# Tuning a nanobody against a lysozyme inhibitor domain

Our target was a C-type lysozyme inhibitor domain-containing protein, or possibly one domain of it. The site spanned several strands, bearing hydrophobic side chains and arginines, and neighboring loops rich in glutamate.

Target sequence: MAPTSIRLPEPFIGRWDASPEACKATSEMRLIITQTGLTFWESAGRISAVTITRPDDVTVQADFSGEGEQWQRRLHLVLSADNQTLTIDDGKGGVRKRCP

Starting nanobody: QVQLVESGGGLVQTGGSLRLSCAASGRTSSIRIMGWFRQAPGKEREFVSSIYRSSGRTFYANSVKGRFTISRDNAKNTVYLQMNSLKAEDTAVYYCAAGEGIFGLVYRPNAYDYWGQGTQVTVSS

Numbering runs sequentially along each chain, not by an antibody scheme. At the start, the nanobody's CDR1 and CDR2 met target E67 and E69 through salt bridges and hydrogen bonds, while CDR3 laid hydrophobic side chains against target M29, F40, W71 and L75.

Every structure and outcome here was predicted by a model, not measured. Each round mutated the best nanobody so far, which I'll call the incumbent.

## Round 1

We began in CDR3 with V to W at position 106, which left predicted binding about the same. Valine had rested on target W41, whereas tryptophan lay against target E28, perhaps an even trade. Valine stayed.

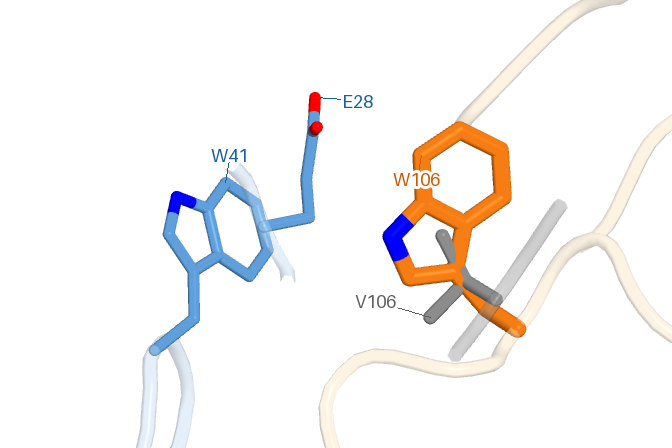
V to W at position 106, with the old side chain gray, the new one orange, and target E28 and W41 blue. Dashes in these pictures mark polar contacts in a single prediction; a bond that most other predictions lack is treated as absent in the text.

## Round 2

In CDR2, Y to H at position 52 with F to Y at position 59 underperformed in silico and was dropped. Both new residues hydrogen-bonded to target E42, but position 59 left target W41, and binder S55 lost its backbone pairing with target E67. The new bonds apparently did not repay those losses.

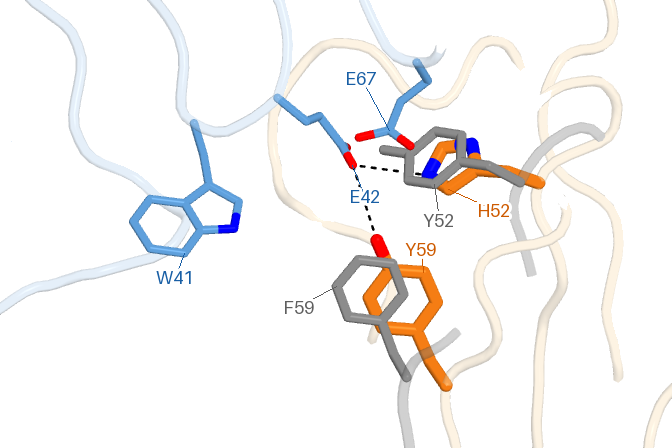
Y to H at position 52 and F to Y at position 59, with target W41, E42 and E67.

## Round 3

S to L at position 54 with R to G at position 108 was expected to reduce affinity sharply. In CDR2, leucine lacked the hydroxyl for serine's hydrogen bond to target E69; in CDR3, glycine gave up arginine's contact with target M29. Either loss could have mattered, and neither mutation was kept.

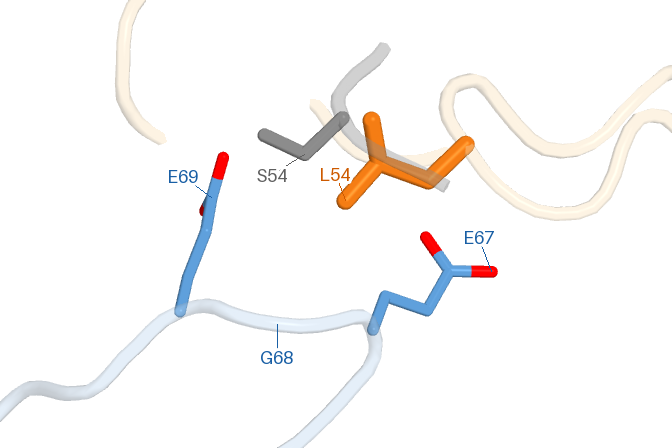
S to L at position 54, with target E67, G68 and E69.

## Round 4

F to W at position 103 with R to Q at position 108 made a far poorer predicted binder. The incumbent's F103 nestled against target F40, L75 and G93, where tryptophan may be too bulky. The variant could not be placed reliably, so that remained a guess.

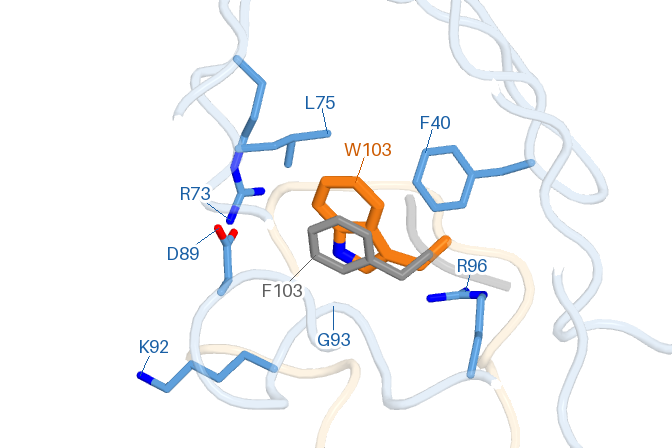
F to W at position 103, with target F40, L75, G93 and R96.

## Round 5

N to Q at position 110, in CDR3, was expected to enhance affinity and joined the incumbent. Asparagine had grazed target G91, and the longer glutamine also brushed K92 and G94. Such faint contacts did not really explain the gain.

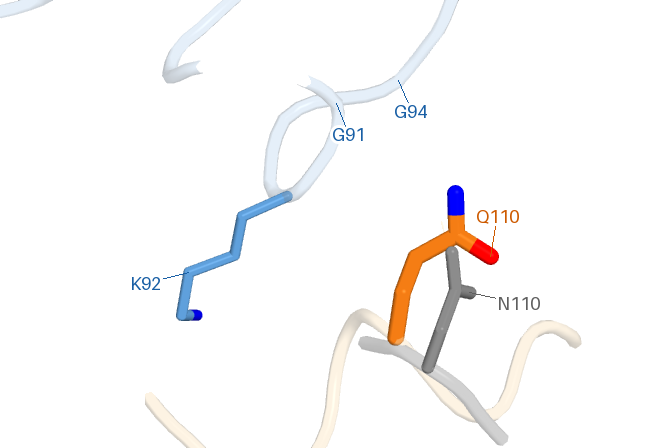
N to Q at position 110, with target G91, K92 and G94.

## Round 6

G to A at position 101 with I to L at position 102 outperformed in silico, and both were carried forward. Alanine's added methyl group met target R73. Leucine kept isoleucine's contacts with target W71 and S43 but exchanged R73 for E42 and E67.

Nearby, binder F103 gained target F64 and R73 while leaving I88, and binder E100 lost its salt bridge to R73. A snugger CDR3 plausibly outweighed these losses, though neither mutation could be credited alone.

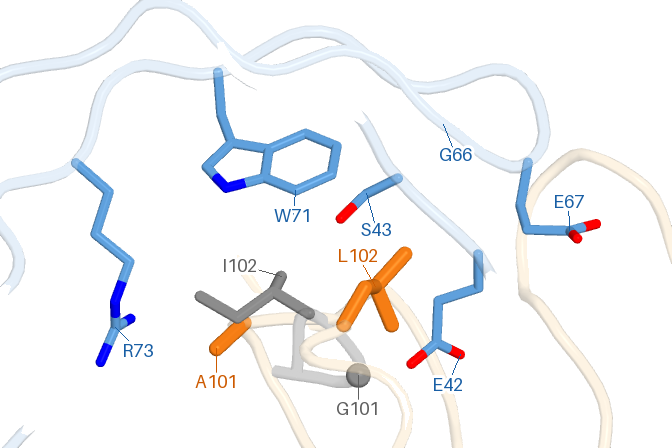
G to A at position 101 and I to L at position 102, with target E42, E67, W71 and R73.

## Round 7

Y to H at position 52 with R to W at position 108 was expected to hurt badly. No trustworthy complex emerged. In the incumbent, Y52 now hydrogen-bonded to target E42 and leaned on E67, while R108 only skimmed target A18 and M29. The smaller ring at 52 or the bulk at 108 could have been responsible.

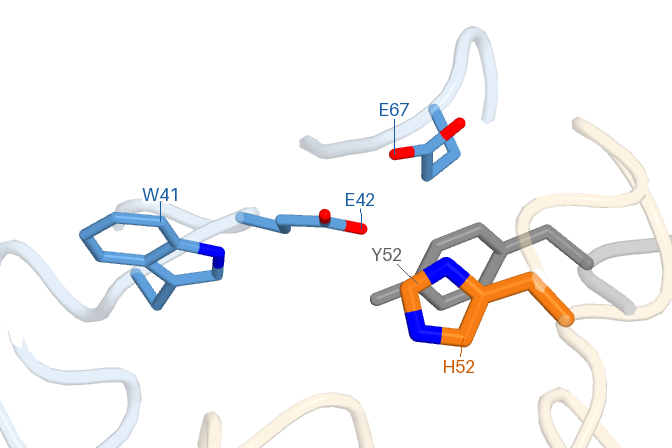
Y to H at position 52, with target W41, E42 and E67.

## Round 8

Y to F at position 107 with A to G at position 111 gave a better predicted binder, our new incumbent. The ring at 107 still lay on target E28 without its hydroxyl, position 111 made no lasting target contact either way, and binder F103 lost a backbone hydrogen bond to target E42. The contacts left this CDR3 improvement unexplained.

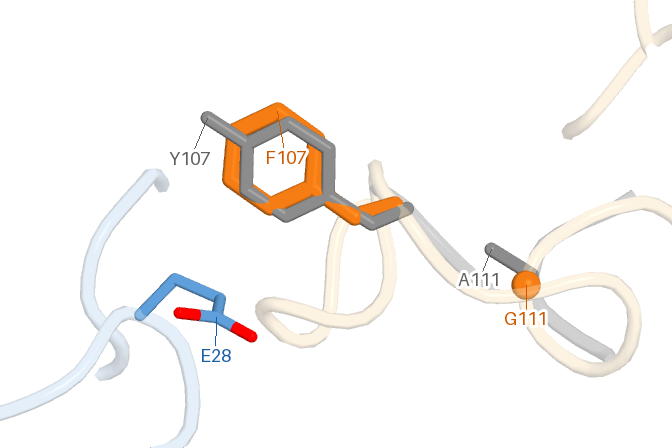
Y to F at position 107 and A to G at position 111, with target E28.

## Round 9

L to Q at position 102 with L to Y at position 105 greatly underperformed in silico. Glutamine held on to target E42 but lost W71, E67 and the backbone bond to S43. Tyrosine kept target M29 and G94 but lost G93. More polar side chains probably suited this stretch poorly, and both leucines stayed.

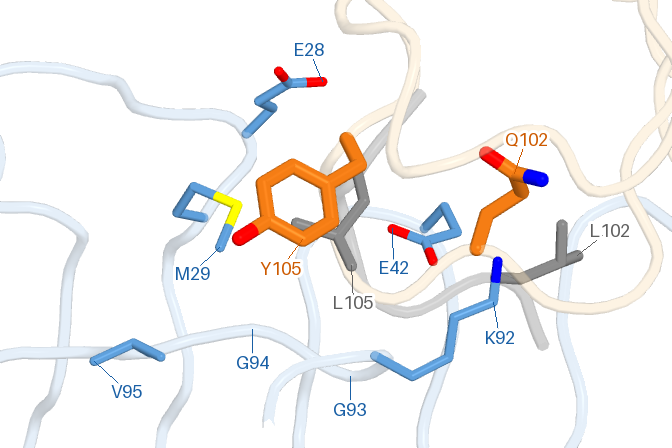
L to Q at position 102 and L to Y at position 105, with target M29, E42, G93 and G94.

## Round 10

R to Y at position 108 was computed to be roughly neutral and was not adopted. Packing against target M29 gave way to a hydrogen bond with target E28, suggesting that arginine's charge was dispensable here.

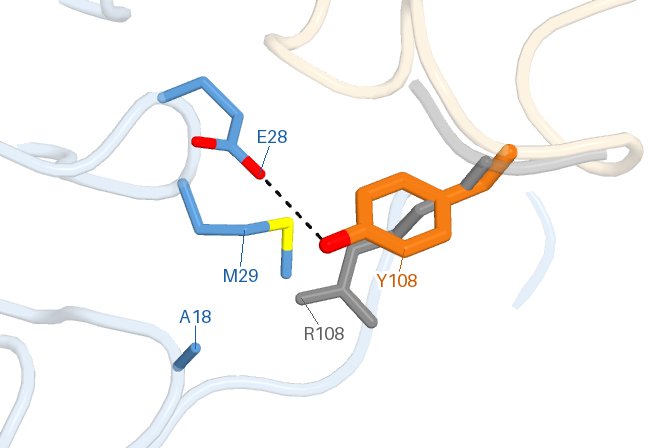
R to Y at position 108, with target A18, E28 and M29.

## Round 11

With Y to K at position 52 and F to N at position 107, the nanobody was expected to be a much weaker binder. Lysine formed salt bridges with target E42 and E67, but asparagine let go of target E28, and binder S55 lost its backbone pairing with E67. Matching charges apparently could not replace the fit of the incumbent's rings.

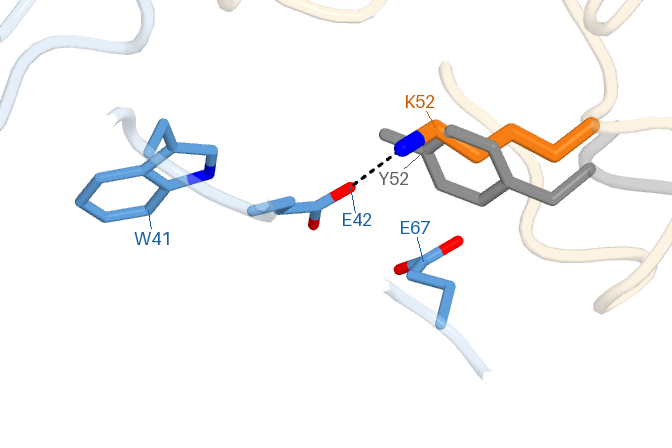
Y to K at position 52, with target W41, E42 and E67.

## Round 12

L to A at position 105 was expected to reduce affinity greatly and was rejected. Leucine had covered target M29, G93 and G94, whereas alanine held none of them. Hydrogen bonds from binder Y52 and L102 vanished too. This mutation came alone, so the cost belonged to position 105. Glycines leave their backbone exposed, and leucine probably anchored the loop by lying across it.

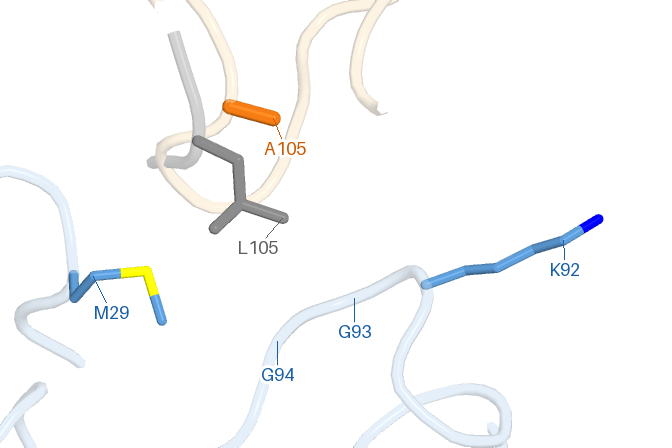
L to A at position 105, with target M29, G93 and G94.

## Round 13

F to A at position 103 with F to R at position 107 produced a far poorer predicted binder, with no dependable placement. The incumbent's F103 sat among target F40, F64, R73 and L75, and its F107 on target E28. Alanine would presumably leave that largely hydrophobic hollow unfilled, though arginine may also have contributed.

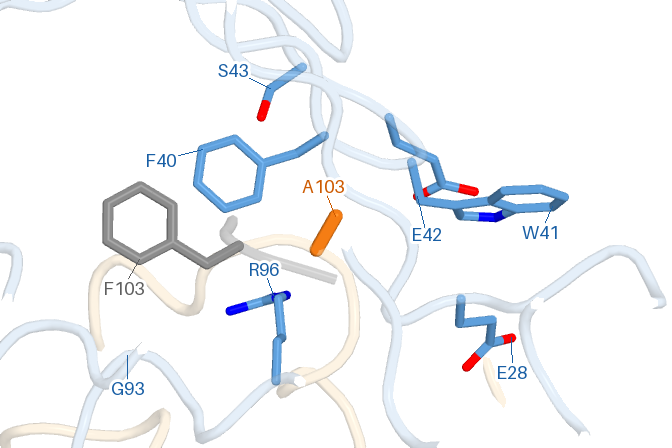
F to A at position 103, with target F40, E42 and R96.

## Round 14

Y to H at position 52 with L to N at position 105 underperformed the incumbent heavily in silico. The bound arrangement was uncertain, so I can't describe new contacts. As with alanine, losing leucine's hydrophobic reach toward target M29 was a plausible cause, possibly compounded by histidine.

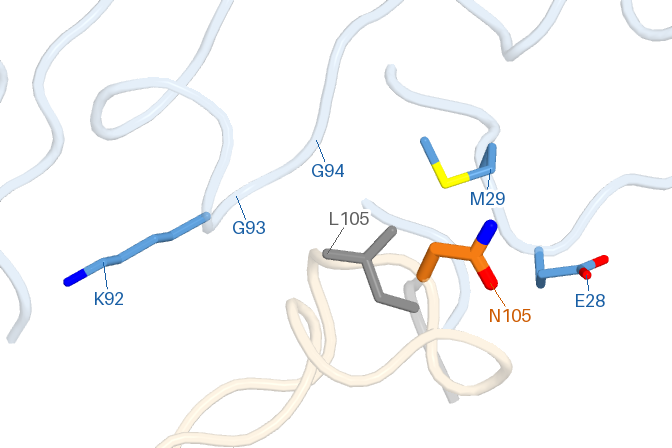
L to N at position 105, with target M29, G93 and G94.

## Round 15

F to P at position 103 with R to Y at position 108 was expected to hurt severely and was discarded. Proline still touched target F40, F64 and R73 but lost L75 and the backbone bond to R96, while tyrosine kept target M29. Binder Y52 and R53 also lost bonds to target glutamates. Since this tyrosine alone had been neutral, proline was the likelier cause.

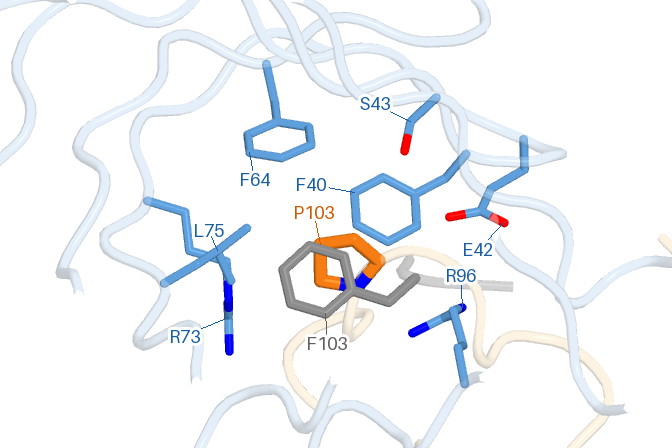
F to P at position 103, with target F40, F64, R73, L75 and R96.

## Round 16

Y to W at position 52 with G to N at position 104 was expected to give a far weaker binder than the incumbent. Tryptophan lost tyrosine's hold on target E42. Where glycine had offered only a backbone bond to E42, asparagine contacted target W41, E42 and S43, yet binder A101, L102 and F103 each lost some packing. A side chain at 104 may have displaced its neighbors.

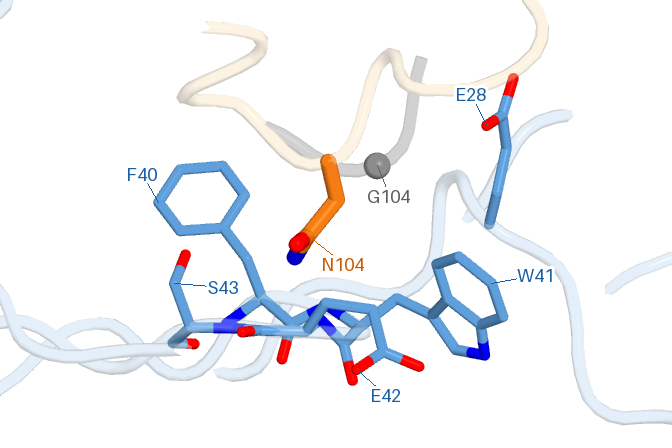
G to N at position 104, with target W41, E42 and S43.

## Round 17

R to M at position 57 with L to W at position 105 made a much poorer predicted binder that could not be positioned convincingly. Methionine removed the charge behind the incumbent's CDR2 salt bridge to target E67, and tryptophan may have crowded target G93 and G94.

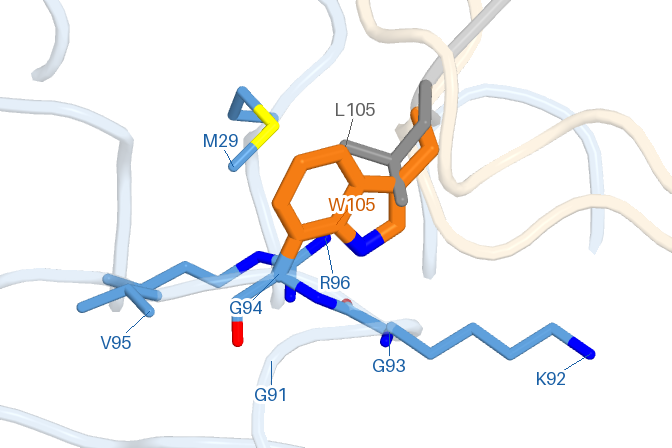
L to W at position 105, with target M29, G93 and G94.

## Round 18

F to Y at position 59 with R to Y at position 108 roughly matched the incumbent in silico, without replacing it. Position 59 loosened its contact with target W41, while 108 shifted from target M29 to E28. Both seemed to tolerate tyrosine.

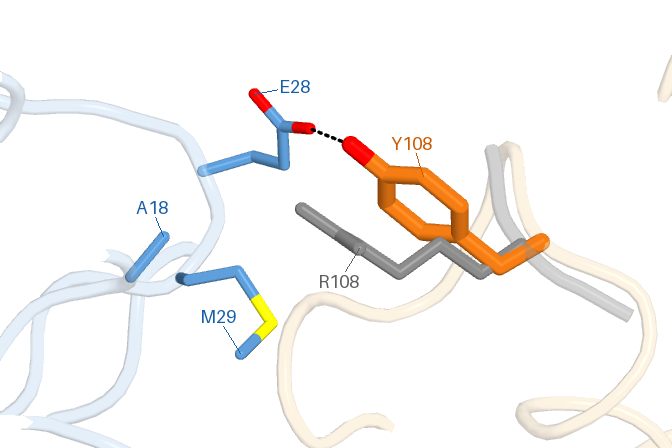
R to Y at position 108, with target A18, E28 and M29.

## Round 19

V to L at position 106 left predicted affinity essentially unchanged. Leucine kept target W41 and also reached E28, but the extra contact brought no evident benefit, so valine remained.

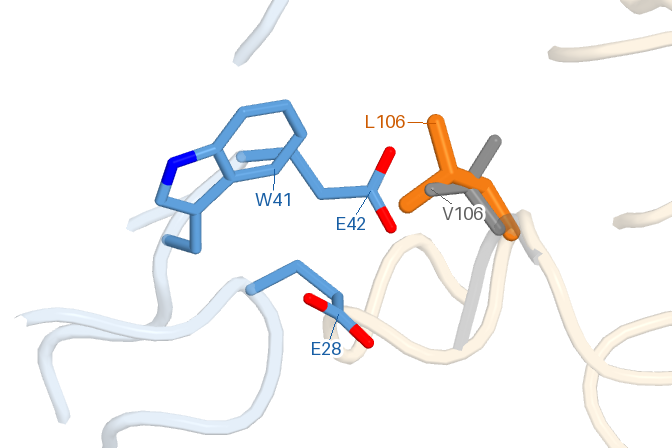
V to L at position 106, with target E28, W41 and E42.

## What this target wants

The best design came from round 8 and was a far better predicted binder than the start, with a confidently modelled interface. It carried G to A at position 101, I to L at position 102, Y to F at position 107, N to Q at position 110 and A to G at position 111.

Final nanobody: QVQLVESGGGLVQTGGSLRLSCAASGRTSSIRIMGWFRQAPGKEREFVSSIYRSSGRTFYANSVKGRFTISRDNAKNTVYLQMNSLKAEDTAVYYCAAGEALFGLVFRPQGYDYWGQGTQVTVSS

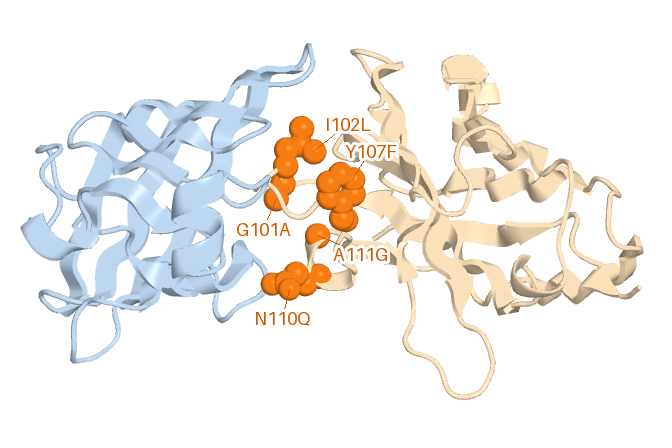
The final complex, with the target pale blue, the binder pale orange and the mutated side chains as orange spheres.

The predictions favored a closely fitted, hydrophobic CDR3: A101 against target R73, L102 against W71, F103 among F40, F64 and L75, and L105 across M29, G93 and G94. Evidence was cleanest for L105, while support for F103 and for glycine at 104 came from paired mutations. Further along, the favored design set F107 on target E28, and its Q110 hydrogen-bonded to target G91 and K92. Positions 106 and 108 allowed some variety.

Facing target E42, E67 and E69, the predictions favored retaining the binder's polar network of Y52, serines 54 and 55, and arginines 32, 53 and 57, although not all were varied. They argued against replacing Y52 or F103, and against making position 105 much smaller, bulkier or polar. Above all, they did not favor adding hydrogen bonds or salt bridges at the expense of existing packing and backbone pairing.